# Side-chain swaps in a nanobody designed against glutathione S-transferase

The target was a glutathione S-transferase from Gammaproteobacteria.

Target sequence: MSLNPNGKIPVLVLEDGRVLSESNAILGYLAEGTKFIPTDTFIKAKMYQWMFFEQYSHEPFIAVARFINKYLGLPPERIEEYHNLQPKGHKALSIMDNALVEHDYLVGNELTIADIALYAYTHVAEEGGFNLKLYPNIQVWCQRIREYLGYVDMI

Starting nanobody, numbered sequentially along the chain: QVQLVESGGGSVQAGGSLRLSCAASGSIDNIALMAWFRQAPGKGREGVAVIGAGKVIYDAVKGRFTISQDNAKNTLYLQMNSLKPEDTAMYYCAAINLLNLARILSGLGGYHYWGQGTQVTVSS

The two are predicted to dock like this:
């Protein structure tokens, strides 16, 4: 099994040889039947809405900015690209912060895989130049997820 | 928070069988995956099999090893058949919660809970 070795796109290979790609699809597959996927049809649709937001509106800017800054060391040939990612990354974080004004988690007051998916790059977004002090609801949300899921430090 | 205790290791002749067990306790309600890893002398630790949500996800030793869980989801098994001397290794049980899974899927690396291991020795 190869879960994103050397920065490659994650692929889940089943025992029978069937293959599943896309991190959000893999997460949904492995979380099926748990309390982290809602059973109500509309709430589940809202969960998927946030999962698609992660893939198209959040990760392409925040994860790429982090890669350029942290792993490549912000080389001169990538500086313009890095700066162009900042407004879109801040837009994604602003959308999340606003959604968290009225409830504890992105879909509502219960944690779903949408929160888990978006937490991954959000909690390290400062490594890509995004000052999380601008997003107080995100900061509280990150701490809430850490405490709820028993998160230990990333090493 | 999560404790994993392996058992069932031992010495066996080539062609033999062993069944490893891993008892999980503690904060186990958010565990997404459980896995067996092994480390042969002088080598790095490698994945053997992974199970999640009652489904086998990965099995590096197809046809000879079978990963399973009981209905309570507190005990993980590895049935090892047709053992070969190259299967000699320390076998470790590991668990990954949902948050660590999301980090691994995003390429950020993750934290596993690990057991202390159980030795399997296969003589020719």
């Amino acid at each position: 099994m190869s879960l994103n070795p050397n920065g490659k796109i994650p692929v889940l290979v089943l025992e029978d040889g069937r293959v599943l790609s896309e991190s959000n699809a893999i997460l949904g597959y492995l979380a099926e039947g748990t309390k982290f996927i809602p059973t109500d049809t509309f709430i589940k649709a809202k969960m998927y809405q946030w999962m698609f937001f992660e893939q198209y509106s959040h990760e392409p800017f925040i994860a790429v900015a982090r890669f350029i800054n942290k792993y490549l060391g912000l080389p001169p040939e990538r500086i313009e690209e890095y700066h162009n990612l900042q407004p879109k990354g801040h837009k994604a974080l602003s959308i999340m912060d606003n959604a968290l004004v009225e409830h504890d988690y992105l879909v509502g007051n219960e944690l779903t895989i949408a929160d888990i998916a978006l937490y991954a790059y959000t909690h390290v977004a400062e490594e890509g130049g995004f000052n999380l002090k601008l997003y107080p609801n995100i900061q509280v949300w990150c701490q809430r997820i850490r405490e709820y899921l028993g998160y230990v430090d990333m090493i | 928070q999560v404790q994993l205790v392996e058992s069932g290791g031992g010495s066996v002749q080539a062609g033999g069988s062993l069944r490893l067990s891993c008892a999980a306790s503690g904060s186990i309600d958010n565990i997404a995956l459980m896995a067996w890893f092994r480390q042969a002398p002088g080598k790095g630790r490698e994945g053997v099999a992974v199970i999640g949500a009652g489904k086998v996800i990965y099995d590096a030793v197809k046809g000879r090893f079978t990963i399973s869980q009981d209905n309570a989801k507190n005990t993980l098994y590895l049935q090892m058949n047709s053992l070969k001397p190259e299967d000699t290794a320390m076998y470790y049980c590991a668990a990954i919660n949902l948050l660590n899974l999301a980090r691994i899927l995003s390429g950020l690396g993750g934290y596993h809970y690990w057991g202390q291991g159980t030795q399997v020795t296969v003589s020719s």

Every structure and every effect on binding described here came from computation, and none was measured.

## CDR3 and the target's nonpolar surface

The first step applied Y58→A + L99→M to the starting nanobody, the initial incumbent, and the predicted effect on binding was unfavorable. Position 58, in CDR2, made no lasting contact with either side chain. In CDR3, L99 had rested against target Y119, I145, L149 and Y151. Methionine kept Y119 and L149 and reached I116, but left I145 and Y151. A poorer fit there was a plausible cause, although the swaps were not separated.

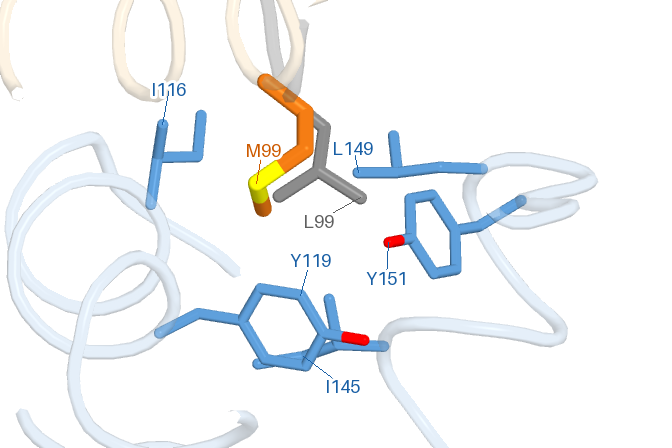
L99→M beside target I116, Y119, I145, L149 and Y151, with the old side chain gray, the new one orange and target residues blue. Only one of the repeated predictions is pictured each time, with dashes for its possible hydrogen bonds; the text counts only contacts that most of the models share.

Relative to the incumbent, L105→F was predicted to weaken the interaction. This CDR3 leucine had lain against target S23, I26 and L27, whereas the variant could not be docked reliably. With no new contacts to inspect, one could only suspect that the rigid ring was too bulky for the site.

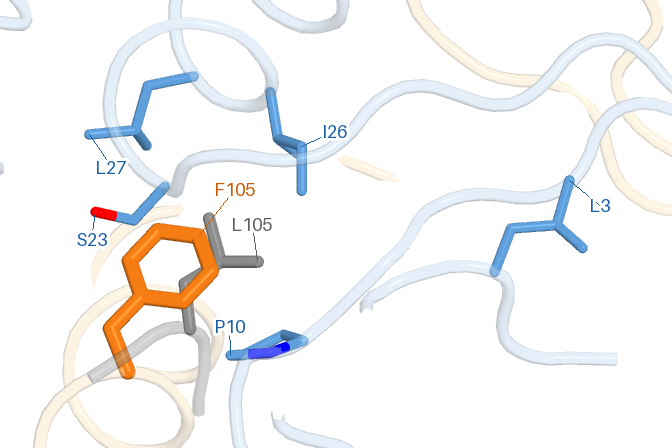
L105→F with target P10, S23, I26 and L27.

For modelled binding, L99→R was very harmful. The leucine's contacts with target Y119, I145, L149 and Y151 gave way to no trustworthy binding arrangement. Arginine probably suited this largely nonpolar patch poorly, since burying a charge without a partner is costly.

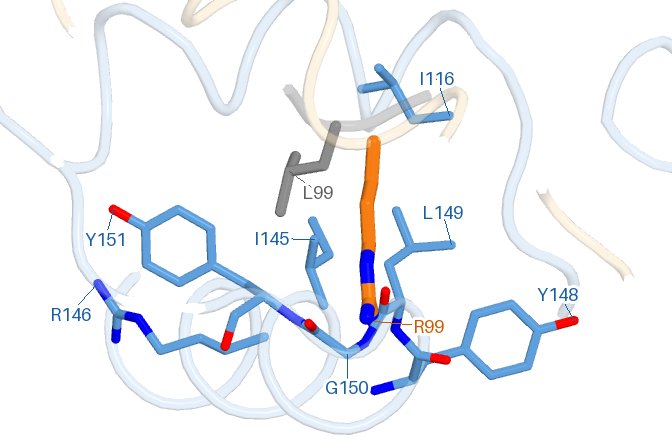
L99→R, with the variant laid onto the earlier design's pose, near target I116, I145, L149 and Y151.

## CDR2 and the base of CDR3

After A53→N + I57→L, both in CDR2, the binder showed a predicted gain in affinity, and this variant became the incumbent. A53 had only grazed target L30 and E32. Asparagine settled against L30 and hydrogen-bonded to the backbone of target Y29 and E32, while L57 kept the isoleucine's contact with target L12 but lost that with L30. An amide engaging exposed backbone was an attractive explanation, though neither swap was tested alone.

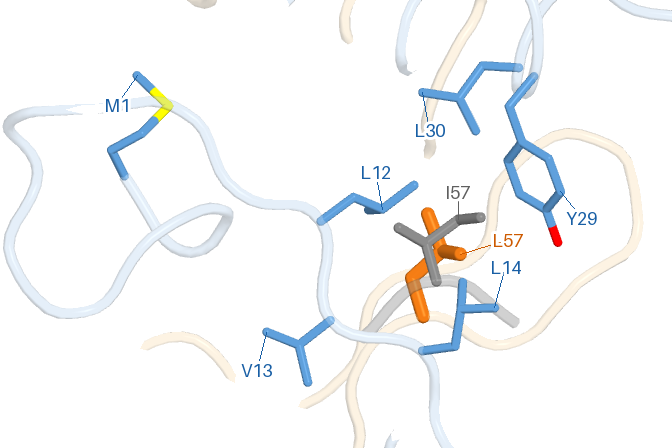
I57→L with target L12, L14, Y29 and L30.

The computed effect of N97→R + Y113→N, at opposite ends of CDR3, was unfavorable. Arginine preserved the asparagine's hydrogen bond to the backbone of target L149, added a backbone bond to G150 and leaned against that residue. Position 113 lost its faint contact with target Y151. These changes did not explain the decline, and they showed that added hydrogen bonding need not improve a design.

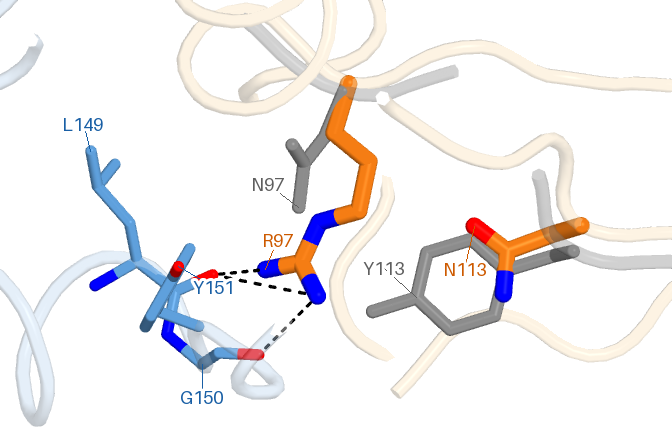
N97→R + Y113→N with target L149, G150 and Y151.

## The body of CDR3

Compared with the incumbent, L105→E + L108→T gave a weaker predicted interaction. L105 had touched target P10, S23 and I26, and L108 had covered target A120 and Y121. With the binder repositioned, E105 formed a salt bridge with target R66 and a hydrogen bond to Y121, while T108 found no regular partner. The new polar bonds apparently did not repay the lost nonpolar contact, and binder R103 also came close to the similarly charged R66.

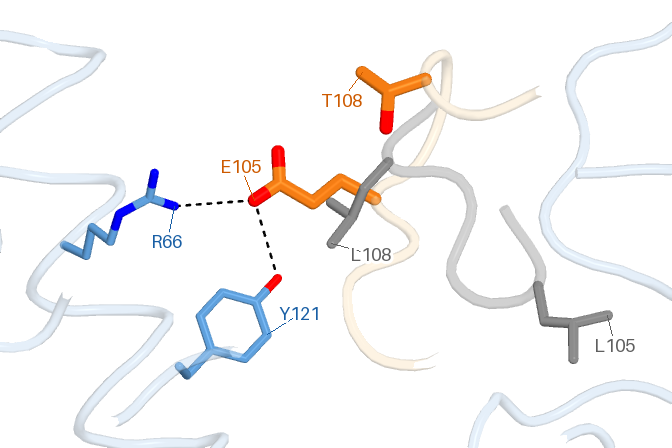
L105→E + L108→T, with the old binder laid onto the new pose, beside target R66 and Y121.

For predicted binding, I104→Y was inconsequential, and the incumbent stayed. The isoleucine had brushed target L3, whereas tyrosine lay against target M1. Elsewhere, binder N97 lost its bond to the backbone of target L149, and binder Y111 left target V152. The new contact at the chain terminus was perhaps worth little, or was offset by these losses.

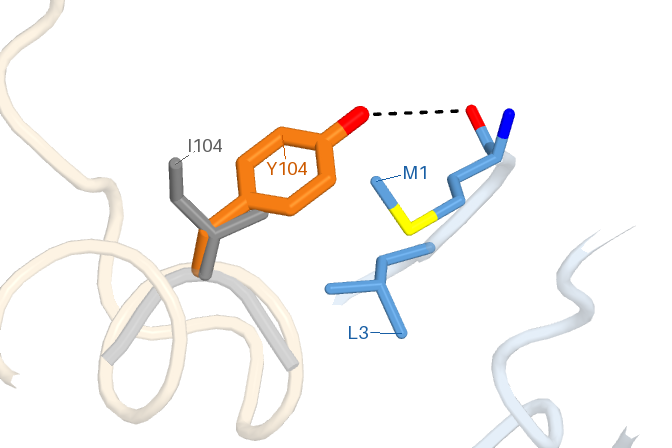
I104→Y with target M1 and L3.

With S106→L + L108→E, the binder was expected to lose affinity. Leucine at 106 still touched target Y121 but lacked the backbone hydrogen bond that S106 had made to it. E108 abandoned target A120 and Y121 for a salt bridge with R66 and a hydrogen bond to Y71. The binder again moved, and its L105 slipped off target P10 and I26. As before, a bridge to R66 seemed a poor exchange for the leucines' contacts, though the swaps could not be judged individually.

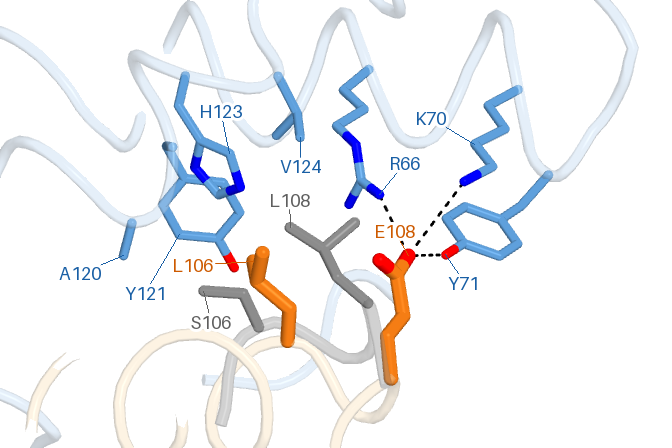
S106→L + L108→E, with the old binder laid onto the new pose, near target R66, Y71, A120 and Y121.

The predicted effect of S106→R was favorable, and the variant became the incumbent. Serine had engaged only target Y121. Arginine kept that contact and the backbone hydrogen bond, lay along target A117, hydrogen-bonded to N24 and formed salt bridges with E54 and E59. Its length evidently delivered a positive charge to an acidic site without sacrificing the hold on Y121, which could explain why it fared differently here than at position 99.

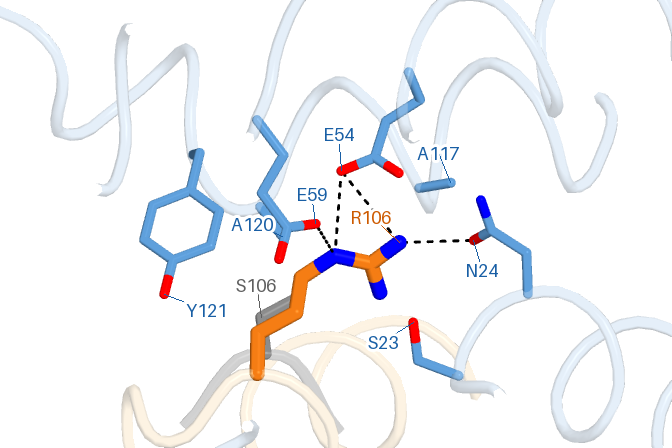
S106→R with target N24, E54, E59, A117 and Y121.

Relative to this incumbent, L98→F strengthened the modelled interaction and was also carried forward. Leucine had contacted target A31, F36 and I116. Phenylalanine retained A31 and F36 and exchanged I116 for L30, its broad ring probably covering this nonpolar patch better. Rearrangement in CDR1 may also have contributed: binder N30 left target F36 and gained hydrogen bonds to K35 and the backbone of Y148, while binder D29 lost its salt bridge with K35.

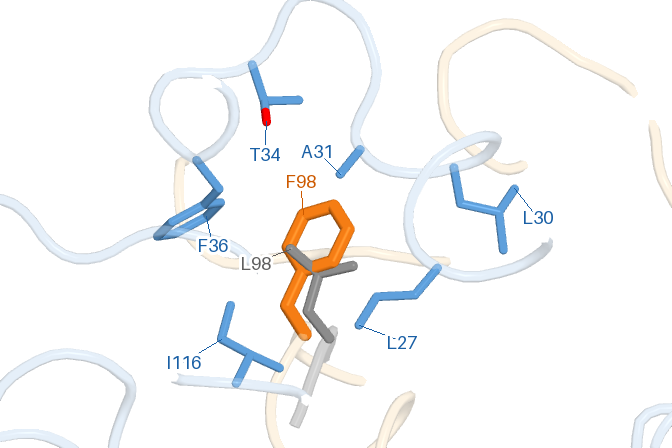
L98→F with target L30, A31, F36 and I116.

## CDR2 and the flanks of CDR3

For computed binding, G52→I + Y111→M was severely harmful. In CDR2, isoleucine pressed against target L30, which glycine had scarcely reached, but binder L33 and N53 lost their contacts with L30, including the backbone hydrogen bond from N53. In CDR3, Y111 had rested on target V152 and M154, whereas methionine merely skimmed D153. Crowding around L30, loss of the aromatic ring, or both could have been responsible.

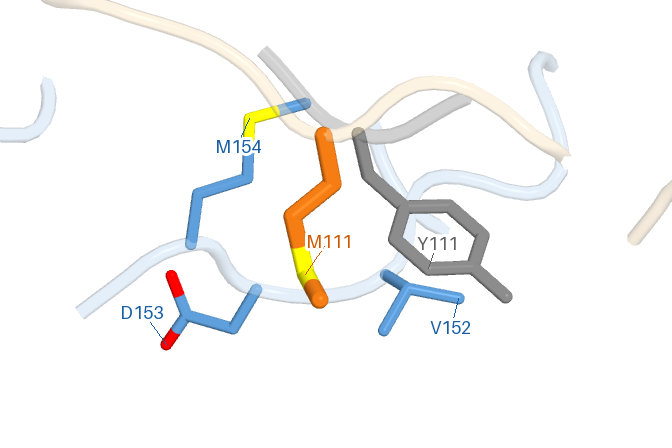
Y111→M with target V152, D153 and M154.

After L99→T + R106→S, predicted affinity fell far below that of the incumbent. The shorter threonine touched target Y119 and L149 but no longer I145. Serine held on to target Y121 while surrendering the salt bridges with E54 and E59, the hydrogen bonds to S23 and N24, and the contact with A117. Because this undid an earlier gain, the arginine's removal probably accounted for part of the loss, with the threonine's share unresolved.

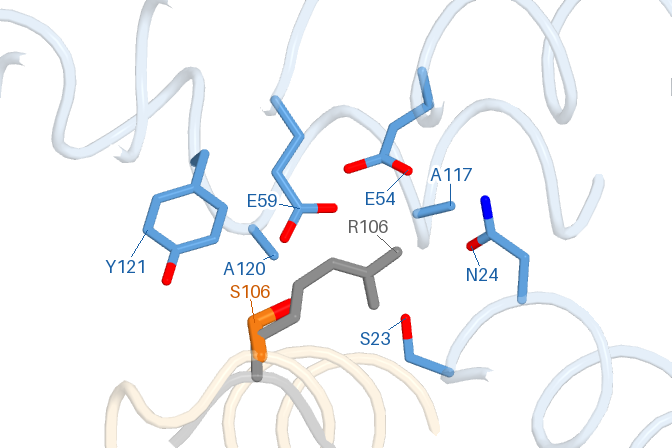
R106→S with target S23, N24, E54, E59, A117 and Y121.

The modelled effect of N53→L + D59→T, both in CDR2, was unfavorable. Leucine could not reproduce the asparagine's hydrogen bonds to the backbone of target L30 and E32, and made only glancing contact with L30 and T34. T59 kept the backbone hydrogen bond to target E15 and added another bond to that residue. The pattern supported a polar side chain at 53 without isolating its contribution.

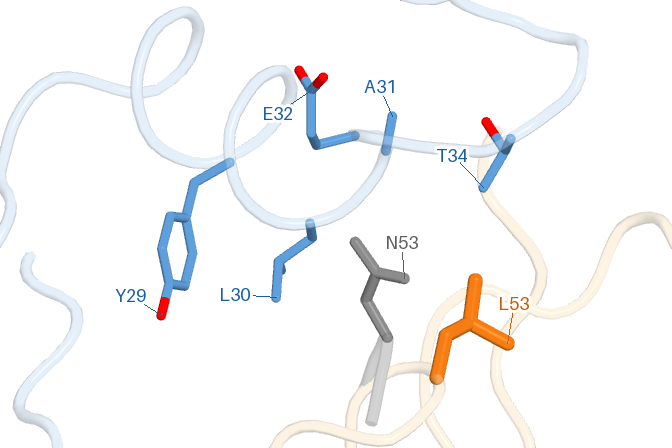
N53→L with target L30, E32 and T34.

Against the incumbent, Y113→G was predicted to make the interaction weaker. The tyrosine had only a marginal contact with target G150 and glycine had none to speak of, so the contacts offered little explanation. Since the earlier variant carrying N113 had also declined, the tyrosine may have helped to support the base of CDR3.

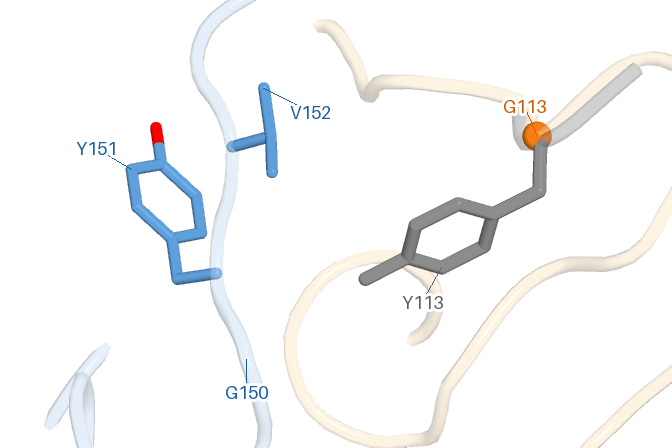
Y113→G with target G150, Y151 and V152.

For expected binding, Y58→D made no appreciable difference and was not kept. The tyrosine had been only loosely associated with target M1 and E15. Aspartate lay against M1, while neighboring binder D59 lost its backbone hydrogen bond to E15. Tolerance of so different a side chain suggested that position 58 contributed little, and pointed tentatively to L99→M as the costly swap in the first step.

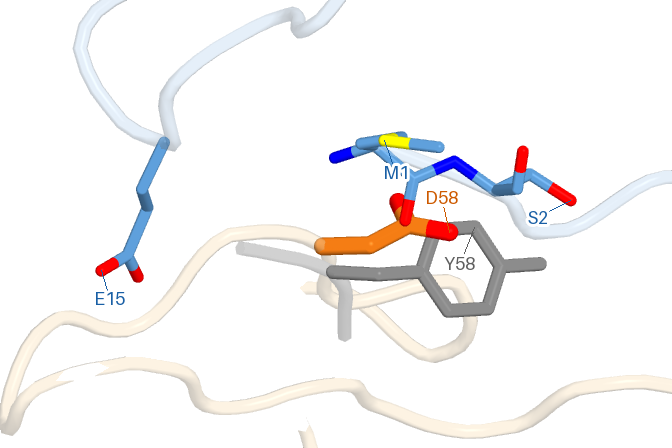
Y58→D with target M1, S2 and E15.

## The aliphatic contacts of CDR3

With L105→M, predicted affinity was on a par with that of the incumbent, which was retained. Methionine preserved the contacts with target P10, S23 and I26 and added L27, but binder L101 and A102 lost touch with target L30 and I116, respectively. The site appeared to accept a flexible nonpolar chain more readily than the ring or the charge tried earlier.

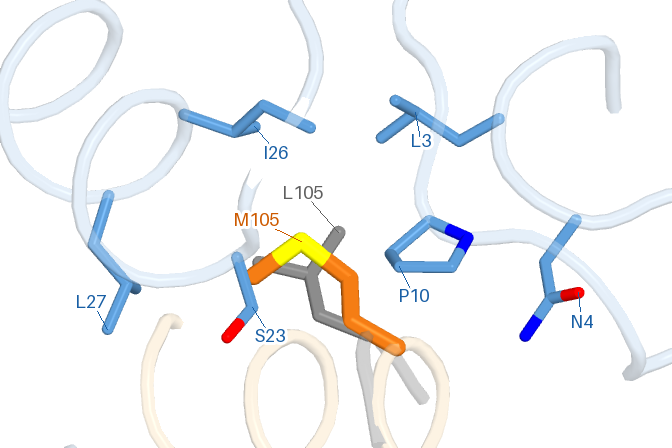
L105→M with target P10, S23, I26 and L27.

The computed effect of L99→Y was unfavorable. Tyrosine stayed against target Y119 and L149 and hydrogen-bonded to H123, but it did not touch I145, and binder R103 no longer rested on H123. Methionine and threonine had also missed I145, which suggested that leucine's branched shape fitted this patch particularly well.

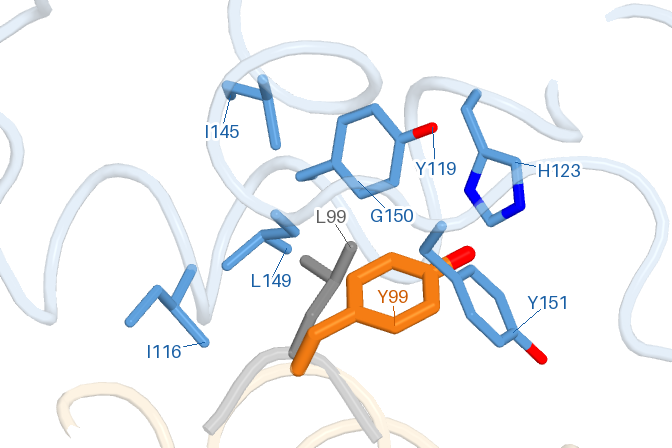
L99→Y with target Y119, H123, I145 and L149.

## The interface as a whole

The best design carried A53→N + I57→L + L98→F + S106→R. It was predicted to bind far better than the starting nanobody, and its interface was modelled with confidence.

Final sequence: QVQLVESGGGSVQAGGSLRLSCAASGSIDNIALMAWFRQAPGKGREGVAVIGNGKVLYDAVKGRFTISQDNAKNTLYLQMNSLKPEDTAMYYCAAINFLNLARILRGLGGYHYWGQGTQVTVSS

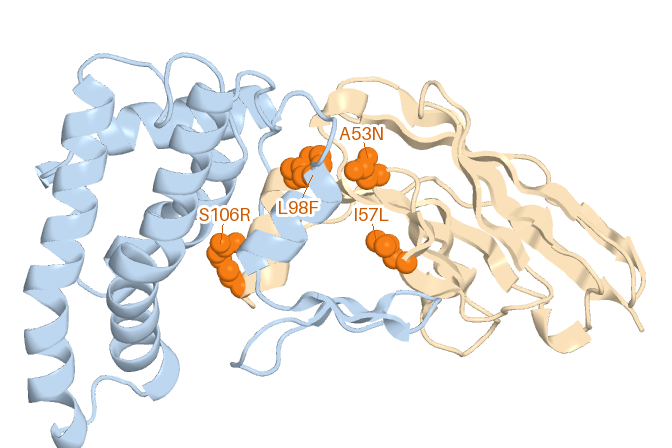
The final complex, with the target pale blue, the binder pale orange and side chains that differ from the start as orange spheres.

The predictions favored an interface carried mainly by CDR3, with a charged anchor among nonpolar contacts. That anchor was arginine at binder position 106, reaching target E54 and E59 while holding Y121. Around it, they favored phenylalanine at 98 against target L30, A31 and F36, leucine at 99 against Y119, I145 and L149, and leucine or methionine at 105 against P10, S23 and I26. Evidence from paired swaps, which was less certain, supported leucine at 108 on target A120 and Y121, tyrosine at 111 on V152 and M154, and asparagine at 53 for the backbone near L30 and E32. Tyrosine was also preferred at 113 despite its slight contact, whereas 58 and 104 each tolerated a very different side chain.

The predictions disfavored every replacement tried at 99, arginine emphatically so, and an aromatic ring at 105. They also argued against trading the leucines at 105 and 108 for salt bridges with target R66 and, more tentatively, against bulk at 52. New polar bonds appeared most useful where they supplemented the existing nonpolar contacts and left the binder seated as before.